Fitting an antibody to a bacterial DnaJ domain

The site on this bacterial DnaJ domain-containing protein posed a mixed chemical problem. Its helices and an adjoining loop placed aromatic rings among both positive and negative charges, so an antibody Fv had to cover oily surface while satisfying polar neighbours. All structures and binding effects described here came from computer prediction, with none measured in a laboratory.

Target: KESEQIKIDKAYKLLNVSQGEELSEIKKRFKKLLYKYHPDRVYNQGQEVVDKYTLTFQSIQAAFETIQADKSTQTTLRAS

Starting Fv: VH: QVQLVQSGAEVKKPGSSVKVSCKASGGSLSKYSVSWVRQAPGQGLEWMGGITPKYNLTNYAQKFQGRVTITADESSAYMELSSLRSEDTAVYYCATGDPNYLNGPLEYWGQGTLVTVSS VL: DIQMTQSPSTLSASVGDRVTITCRASQNVYSVLAWYQQKPGKAPNLLIYKASVLQTGVPSRFSGSGSGTEFTLTISSLQPDDLATYYCQQYDDPSTFGQGTKVEVK

Structure prediction before any mutation:
């Protein structure tokens, strides 16, 4: 539970959005970040740069998924 | 590898709407992005918009903003174009790409759906 | 929206010729560019993405180069199966296609 809240807090911080913002506004920022960090943008800048963009891209996706789950009616799937 | 099967040809009157479907054969669209691309007779390809079903995230070309709606369910994507005009006569394609790379590249294409708008 | 301009619009060539098609973007699209082949009555077929990466199953006579605003598709030795219309696509945001290049015999 505490680990789950830390994961949620980090997701909002990563996308630079507050937890009170509506999902529709968060989607706009998510889309902007995905375009900015698209790995194909840096394909010709060497593998090290491509790897950095890919990791950032994946982190942005994971953060948005966490936020999306948090925003839905707080129905949390818990394996127990 | 996915096969995309689109709905059949349609003949429409000006001012009406059309909804074209695109079904993933034997599978799910949840691991793909889906774009809609049209081609008027004798003309080039025109990207209309797309959806990433995993996030329910849509993107539309400026030309079609306000007239086009793209949706998806588990196995199908849909494109609805409203306020049809004769200039909208075209073959409409759905195409899929990697959901991790927005808007393309477009690897798998449907067979196309001819929409004819005539008075 | 980013405009993509292809040249030439029509290209006449013989089997065995080296064919070069160019695509120019109105602003920097980095390497976020794909090439497609389309034959009459058929859906387009992906040839190249990331400007230079050949799609699986595409013959090695096809190659792509460029970045930023200027891109080239090359067919090193034209085959009869290559007579088609070719399109570039920037797939940054929002996506746009070039107007196409029709490759004809002679």
């Amino acid at each position: 539970k505490e680990s789950e809240q830390i994961k949620i807090d980090k997701a909002y911080k990563l996308l630079n959005v507050s937890q009170g913002e509506e999902l529709s506004e968060i989607k706009k920022r998510f889309k902007k970040l995905l375009y900015k960090y698209h790995p194909d943008r840096v394909y010709n800048q060497g593998q090290e740069v491509v790897d950095k963009y890919t990791l950032t891209f994946q982190s942005i996706q994971a953060a948005f998924e966490t936020i999306q789950a948090d925003k839905s009616t707080q129905t949390t799937l818990r394996a127990s | 590898q996915v096969q995309l099967v689109q709905s059949g040809a349609e003949v429409k009157k000006p001012g009406s709407s059309v909804k074209v479907s695109c079904k993933a054969s034997g599978g799910s669209l949840s691991k793909y992005s889906v774009s809609w691309v049209r081609q008027a007779p004798g003309q080039g390809l025109e990207w209309m918009g797309g959806i990433t079903p995993k996030y329910n995230l849509t993107n539309y070309a400026q030309k079609f903003q306000g007239r086009v709606t793209i949706t998806a369910d588990e196995s199908s994507a849909y494109m609805e174009l409203s306020s049809l005009r004769s200039e909208d006569t075209a073959v409409y394609y759905c195409a899929t790409g990697d959901p991790n790379y927005l808007n393309g590249p477009l690897e798998y294409w449907g067979q196309g759906t001819l929409v004819t708008v005539s008075s | 929206d980013i405009q993509m301009t292809q040249s030439p619009s029509t290209l006449s060539a013989s089997v065995g010729d080296r064919v070069t098609i160019t695509c120019r973007a109105s602003q920097n699209v980095y390497s976020v560019l794909a090439w497609y082949q389309q034959k009459p009555g058929k859906a387009p077929n992906l040839l190249i993405y990331k400007a230079s990466v050949l799609q699986t199953g595409v013959p090695s006579r096809f190659s792509g180069s460029g970045s930023g605003t200027e891109f080239t598709l090359t067919i090193s030795s034209l085959q009869p199966d290559d007579l088609a219309t070719y399109y570039c696509q920037q797939y940054d945001d929002p996506s746009t296609f070039g107007q196409g290049t029709k490759v004809e015999v002679k």

H: and L: mark the antibody's heavy and light chains, each numbered sequentially rather than by an antibody scheme. Residues without a prefix belong to the target.

1. The first step changed H:asparagine 56 and H:asparagine 100 to glutamate. H:Asn56, in CDR-H2, had made a backbone hydrogen bond with Lys27, and H:Asn100, in CDR-H3, had hydrogen-bonded to Gln61. The variant was predicted to perform worse than the current lead, still the starting design. The backbone bond survived, but H:Glu100 only grazed Phe57 and Gln61, perhaps leaving a charge poorly compensated.

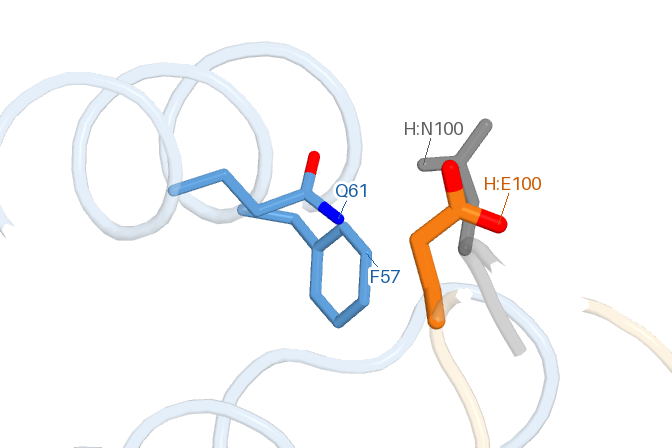
H:asparagine 100 to glutamate near Phe57 and Gln61, with the old side chain gray, the new one orange and target residues blue. In every panel, a dashed line is a polar contact in that particular model; some don't hold up in repeat predictions, and the text doesn't count them.

2. Next came H:asparagine 59 to isoleucine, H:tyrosine 101 to threonine and L:aspartate 93 to tryptophan. H:Asn59 and L:Asp93 had hydrogen-bonded to Tyr35, while H:Tyr101 lay against His38, Pro39 and Asp40. I'd call the set a predicted loser for binding. Both hydrogen bonds disappeared, and H:Thr101 kept only His38. L:Trp93 packed against Lys31 and Tyr35, and H:Asn103 picked up Tyr35, apparently without making up the loss.

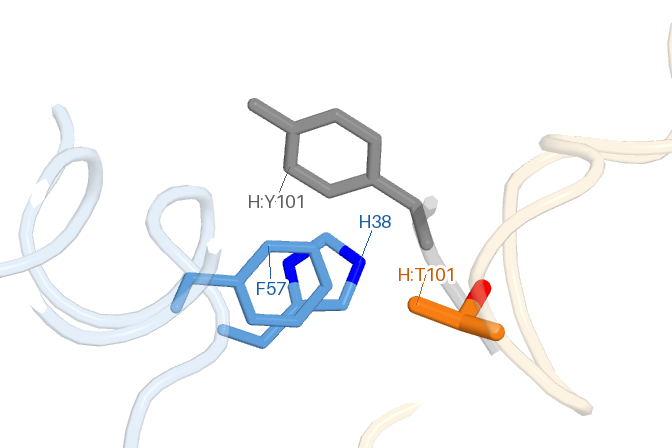
H:tyrosine 101 to threonine with His38 and Phe57, the old binder superimposed on the new pose.

3. This step changed L:serine 31 to isoleucine in CDR-L1, where serine had only skimmed Asp40, Arg41, Tyr43 and Asn44. The computed outcome was an improvement, and the variant became the current lead. Isoleucine settled against Asp40 and Tyr43, and H:Tyr101 gained a hydrogen bond to Asp40, although some packing elsewhere was lost. The larger, nonpolar side chain probably filled space beside the target's loop.

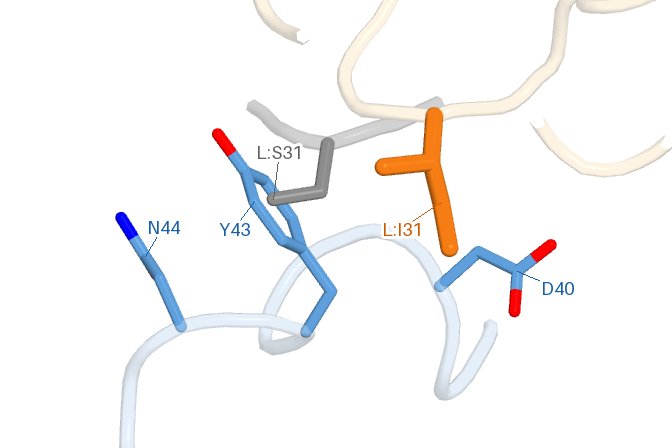
L:serine 31 to isoleucine beside Asp40, Tyr43 and Asn44.

4. H:tyrosine 101 to alanine was paired with L:aspartate 92 to glycine. The tyrosine had engaged His38 and Asp40, and the aspartate, in CDR-L3, had formed a salt bridge with Arg41. The binder was now expected to bind less readily. Alanine scarcely reached His38, and glycine made no lasting contact. Either truncation could have loosened the hold on the loop.

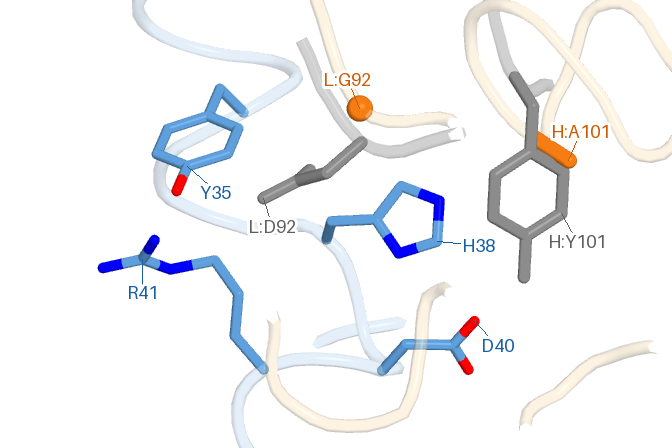
H:tyrosine 101 to alanine and L:aspartate 92 to glycine, with Tyr35, His38, Asp40 and Arg41.

5. The edits were H:lysine 54 to threonine, L:lysine 50 to arginine and L:aspartate 92 to methionine. H:Lys54 had brushed Glu65 and Gln68, L:Lys50 had brushed Asp40, and L:Asp92 had paired with Arg41. The variant was modelled as on par with the current lead and was not kept. The Arg41 bridge vanished, but L:Arg50 formed one with Asp40 and H:Thr54 made a backbone hydrogen bond with Gln68. Gains and losses may have cancelled.

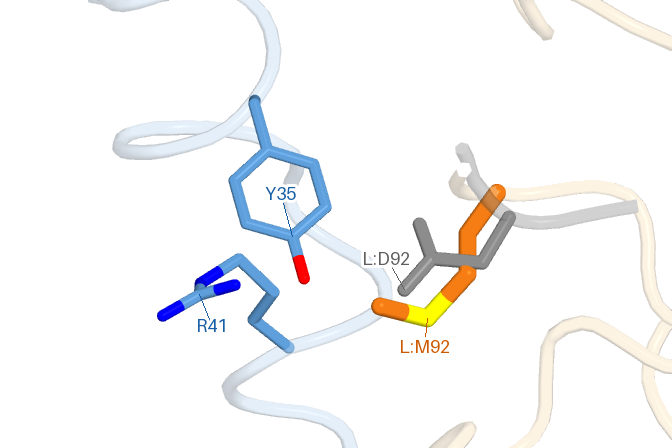
L:aspartate 92 to methionine near Tyr35 and Arg41.

6. This step combined H:asparagine 56 to aspartate, H:proline 99 to isoleucine and L:aspartate 93 to glutamate. H:Asn56 had its backbone bond with Lys27, H:Pro99 had no stable contact, and L:Asp93 rested on Tyr35. I'd call this a predicted winner, and all three edits entered the current lead. H:Asp56 added a salt bridge to Lys27, which glutamate had not done in step 1. H:Ile99 stayed off the target and L:Glu93 stayed on Tyr35. The new charge pair was a plausible cause, though never tested alone.

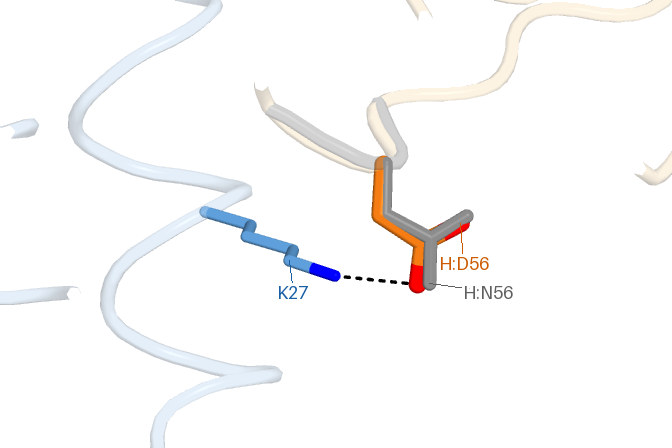
H:asparagine 56 to aspartate beside Lys27.

7. L:tyrosine 30 to glycine removed a ring that had lain against Arg41 and Tyr43. The prediction was essentially no change, and the current lead stood. Glycine barely met Tyr43, suggesting that the ring had contributed less than its contacts implied.

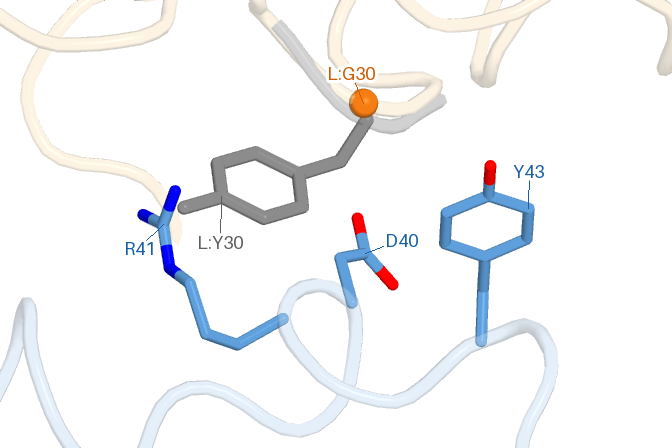
L:tyrosine 30 to glycine, with Asp40, Arg41 and Tyr43.

8. H:threonine 52 to isoleucine came with L:proline 94 to threonine. Neither original residue had touched the target consistently. The binder was predicted to bind more readily, and both edits joined the current lead. The replacements made no steady contact either, but neighbouring L:Glu93 gained a backbone hydrogen bond with Tyr35 and packing against Arg41. Direct contacts did not explain the gain; a shift in loop shape might have.

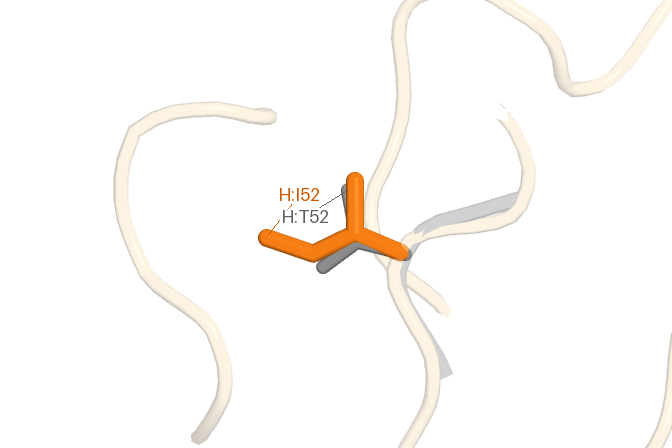
H:threonine 52 to isoleucine, with no target residue near enough to draw.

9. L:glutamate 93 to valine replaced a residue that now contacted Tyr35 and formed a salt bridge with Arg41. In the model, the variant performed on par with the current lead and was set aside. Valine lost Arg41 but preserved the packing and backbone bond with Tyr35, so the charge seemed dispensable.

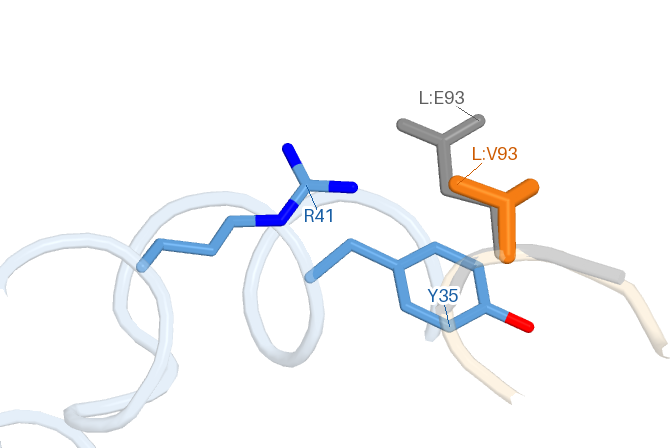
L:glutamate 93 to valine near Tyr35 and Arg41.

10. H:leucine 102 to methionine altered a CDR-H3 residue resting against Lys31. I'd call the edit neutral for predicted binding, and leucine stayed. Methionine made the same contact, presumably because either nonpolar side chain could lie along the lysine's hydrocarbon stem.

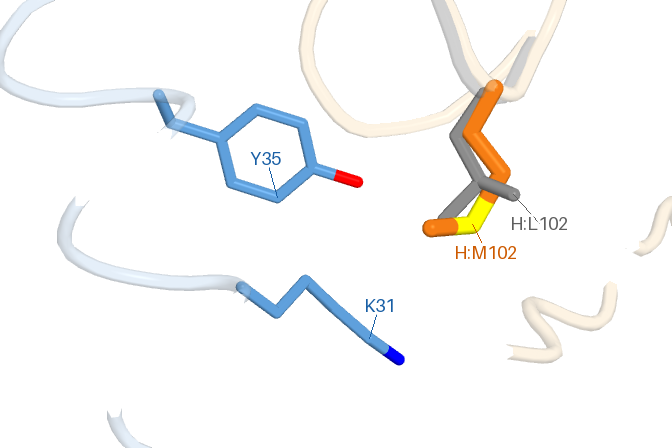
H:leucine 102 to methionine with Lys31 and Tyr35.

11. The next edits were H:leucine 57 to phenylalanine, H:asparagine 100 to aspartate and L:tyrosine 30 to glutamine. H:Leu57 had nestled against Lys27, Phe30 and Lys31, H:Asn100 had engaged His38, Phe57 and Gln61, and L:Tyr30 had covered Arg41 and Tyr43. The computed outcome was a steep decline. H:Phe57 retained only Lys31, H:Asp100 lost the backbone bond with His38, and L:Gln30 kept both partners. Since even glycine had been tolerated at L:30, the heavy-chain edits were likelier causes.

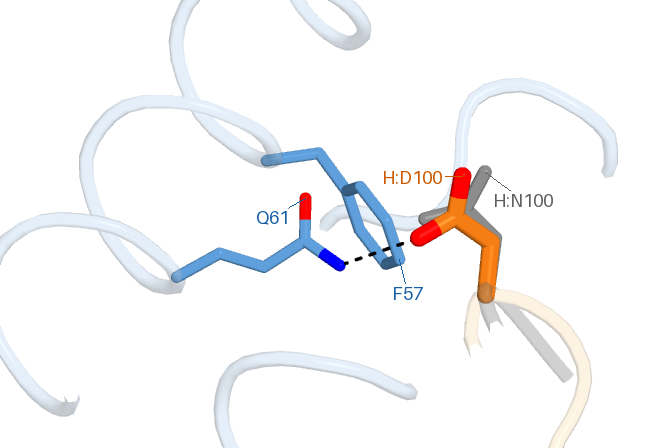
H:asparagine 100 to aspartate beside Phe57 and Gln61.

12. H:tyrosine 55 to lysine accompanied L:lysine 50 to alanine. The tyrosine had packed against Phe30, Phe64 and Glu65, also hydrogen-bonding to the last, while L:Lys50 barely reached Asp40. The binder was expected to bind far less readily. Yet H:Lys55 still touched both phenylalanines and gained polar links, including a salt bridge to Glu65 as H:Lys54 lost its own. L:Ala50 packed on Asp40, and H:Tyr101 lost its hydrogen bond there. A flexible, charged chain was probably a poor substitute for a ring in the aromatic patch, though the edits were not separated.

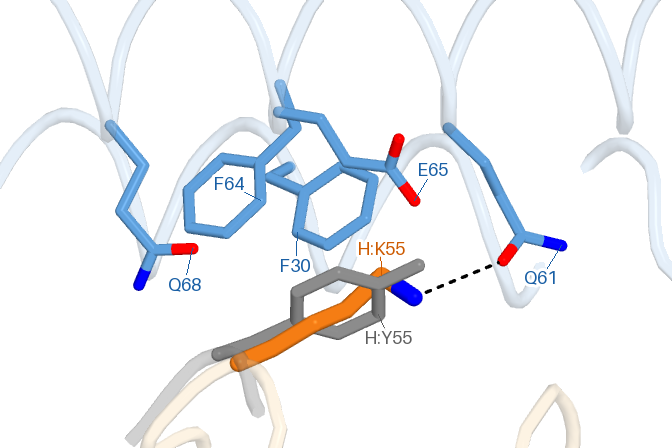
H:tyrosine 55 to lysine among Phe30, Gln61, Phe64, Glu65 and Gln68.

13. This step made H:tyrosine 101 to phenylalanine, H:asparagine 103 to tyrosine and L:tyrosine 30 to tryptophan. H:Tyr101 had held His38 and Asp40, H:Asn103 had grazed Tyr35, and L:Tyr30 had lain on Arg41 and Tyr43. The variant was predicted to perform far worse than the current lead. Without the hydroxyl, H:Phe101 lost Asp40. H:Tyr103 only skimmed Lys31, L:Trp30 kept its partners, and Tyr35 lost hydrogen bonds with H:Asn59 and L:Glu93. The missing hydroxyl, the added bulk or both could have been responsible.

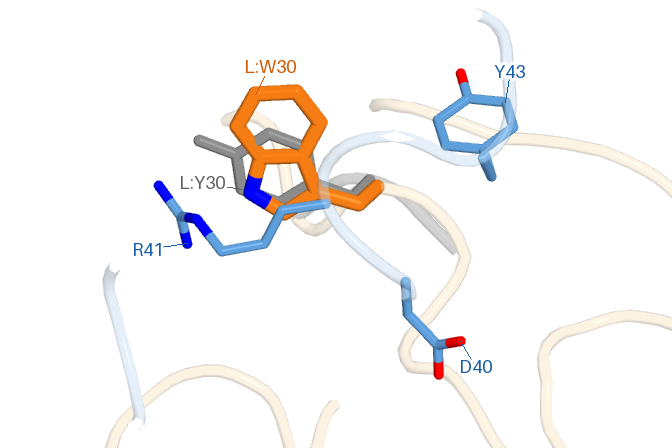
L:tyrosine 30 to tryptophan with Asp40, Arg41 and Tyr43.

14. L:isoleucine 31 to alanine was joined by L:threonine 94 to proline. The isoleucine had pressed against Asp40 and Tyr43, while the threonine had no steady partner. I'd call the pair a loser for modelled binding. L:Pro94 touched Tyr35, but alanine only brushed Asp40 and Asn44, and H:Tyr101 lost its bond to Asp40. This fitted the inference from step 3 that L:31 needed bulk, although proline may have contributed.

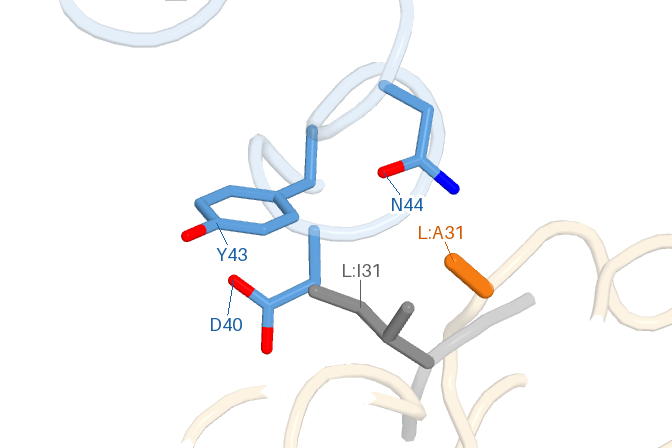
L:isoleucine 31 to alanine near Asp40, Tyr43 and Asn44.

15. L:valine 32 to glutamate changed a CDR-L1 residue that had scarcely touched Asp40. The predicted outcome was no appreciable change, and valine stayed. Glutamate packed against Asp40, bringing like charges together. That packing and a new hydrogen bond from L:Tyr30 to Arg41 may have offset the repulsion.

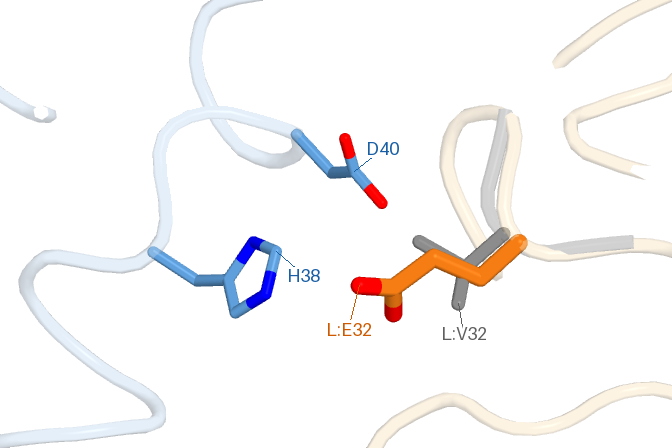
L:valine 32 to glutamate with His38 and Asp40.

The best design was the lead from step 8, carrying H:Ile52, H:Asp56, H:Ile99, L:Ile31, L:Glu93 and L:Thr94. Its interface was modelled with confidence, and it was predicted to bind far better than the start.

Final Fv: VH: QVQLVQSGAEVKKPGSSVKVSCKASGGSLSKYSVSWVRQAPGQGLEWMGGIIPKYDLTNYAQKFQGRVTITADESSAYMELSSLRSEDTAVYYCATGDINYLNGPLEYWGQGTLVTVSS VL: DIQMTQSPSTLSASVGDRVTITCRASQNVYIVLAWYQQKPGKAPNLLIYKASVLQTGVPSRFSGSGSGTEFTLTISSLQPDDLATYYCQQYDETSTFGQGTKVEVK

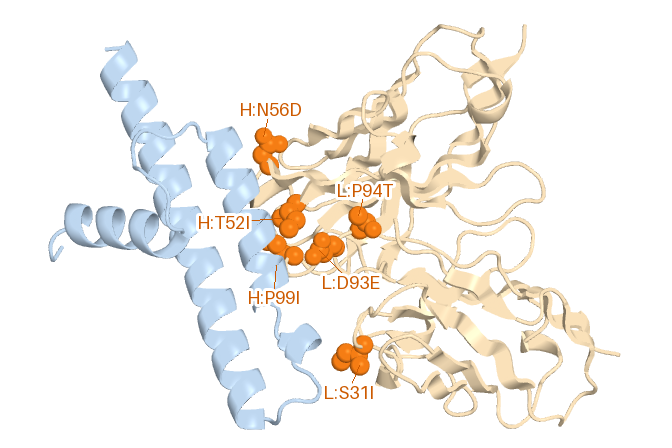
The final complex, with the target pale blue, the binder pale orange and side chains that differ from the start as orange spheres.

On the target's helices, the predictions favored an aromatic H:Tyr55 against Phe30 and Phe64, leucine at H:57, and a short acid at H:56 facing Lys27. Along the loop they favored a bulky nonpolar residue at L:31 against Asp40 and Tyr43, tyrosine at H:101 bonding to Asp40, and neutral asparagine at H:100 reaching His38 and Gln61. Of these preferences, only L:Ile31 was isolated by a single edit. H:Ile52 and L:Thr94 were favored as a pair without direct contact, while L:30, L:32, L:93 and H:102 tolerated the single edits tried. The predictions argued against acids at H:100, shrinking L:31, replacing H:Tyr101, and trading the H:55 ring for a charge, even one that made a salt bridge.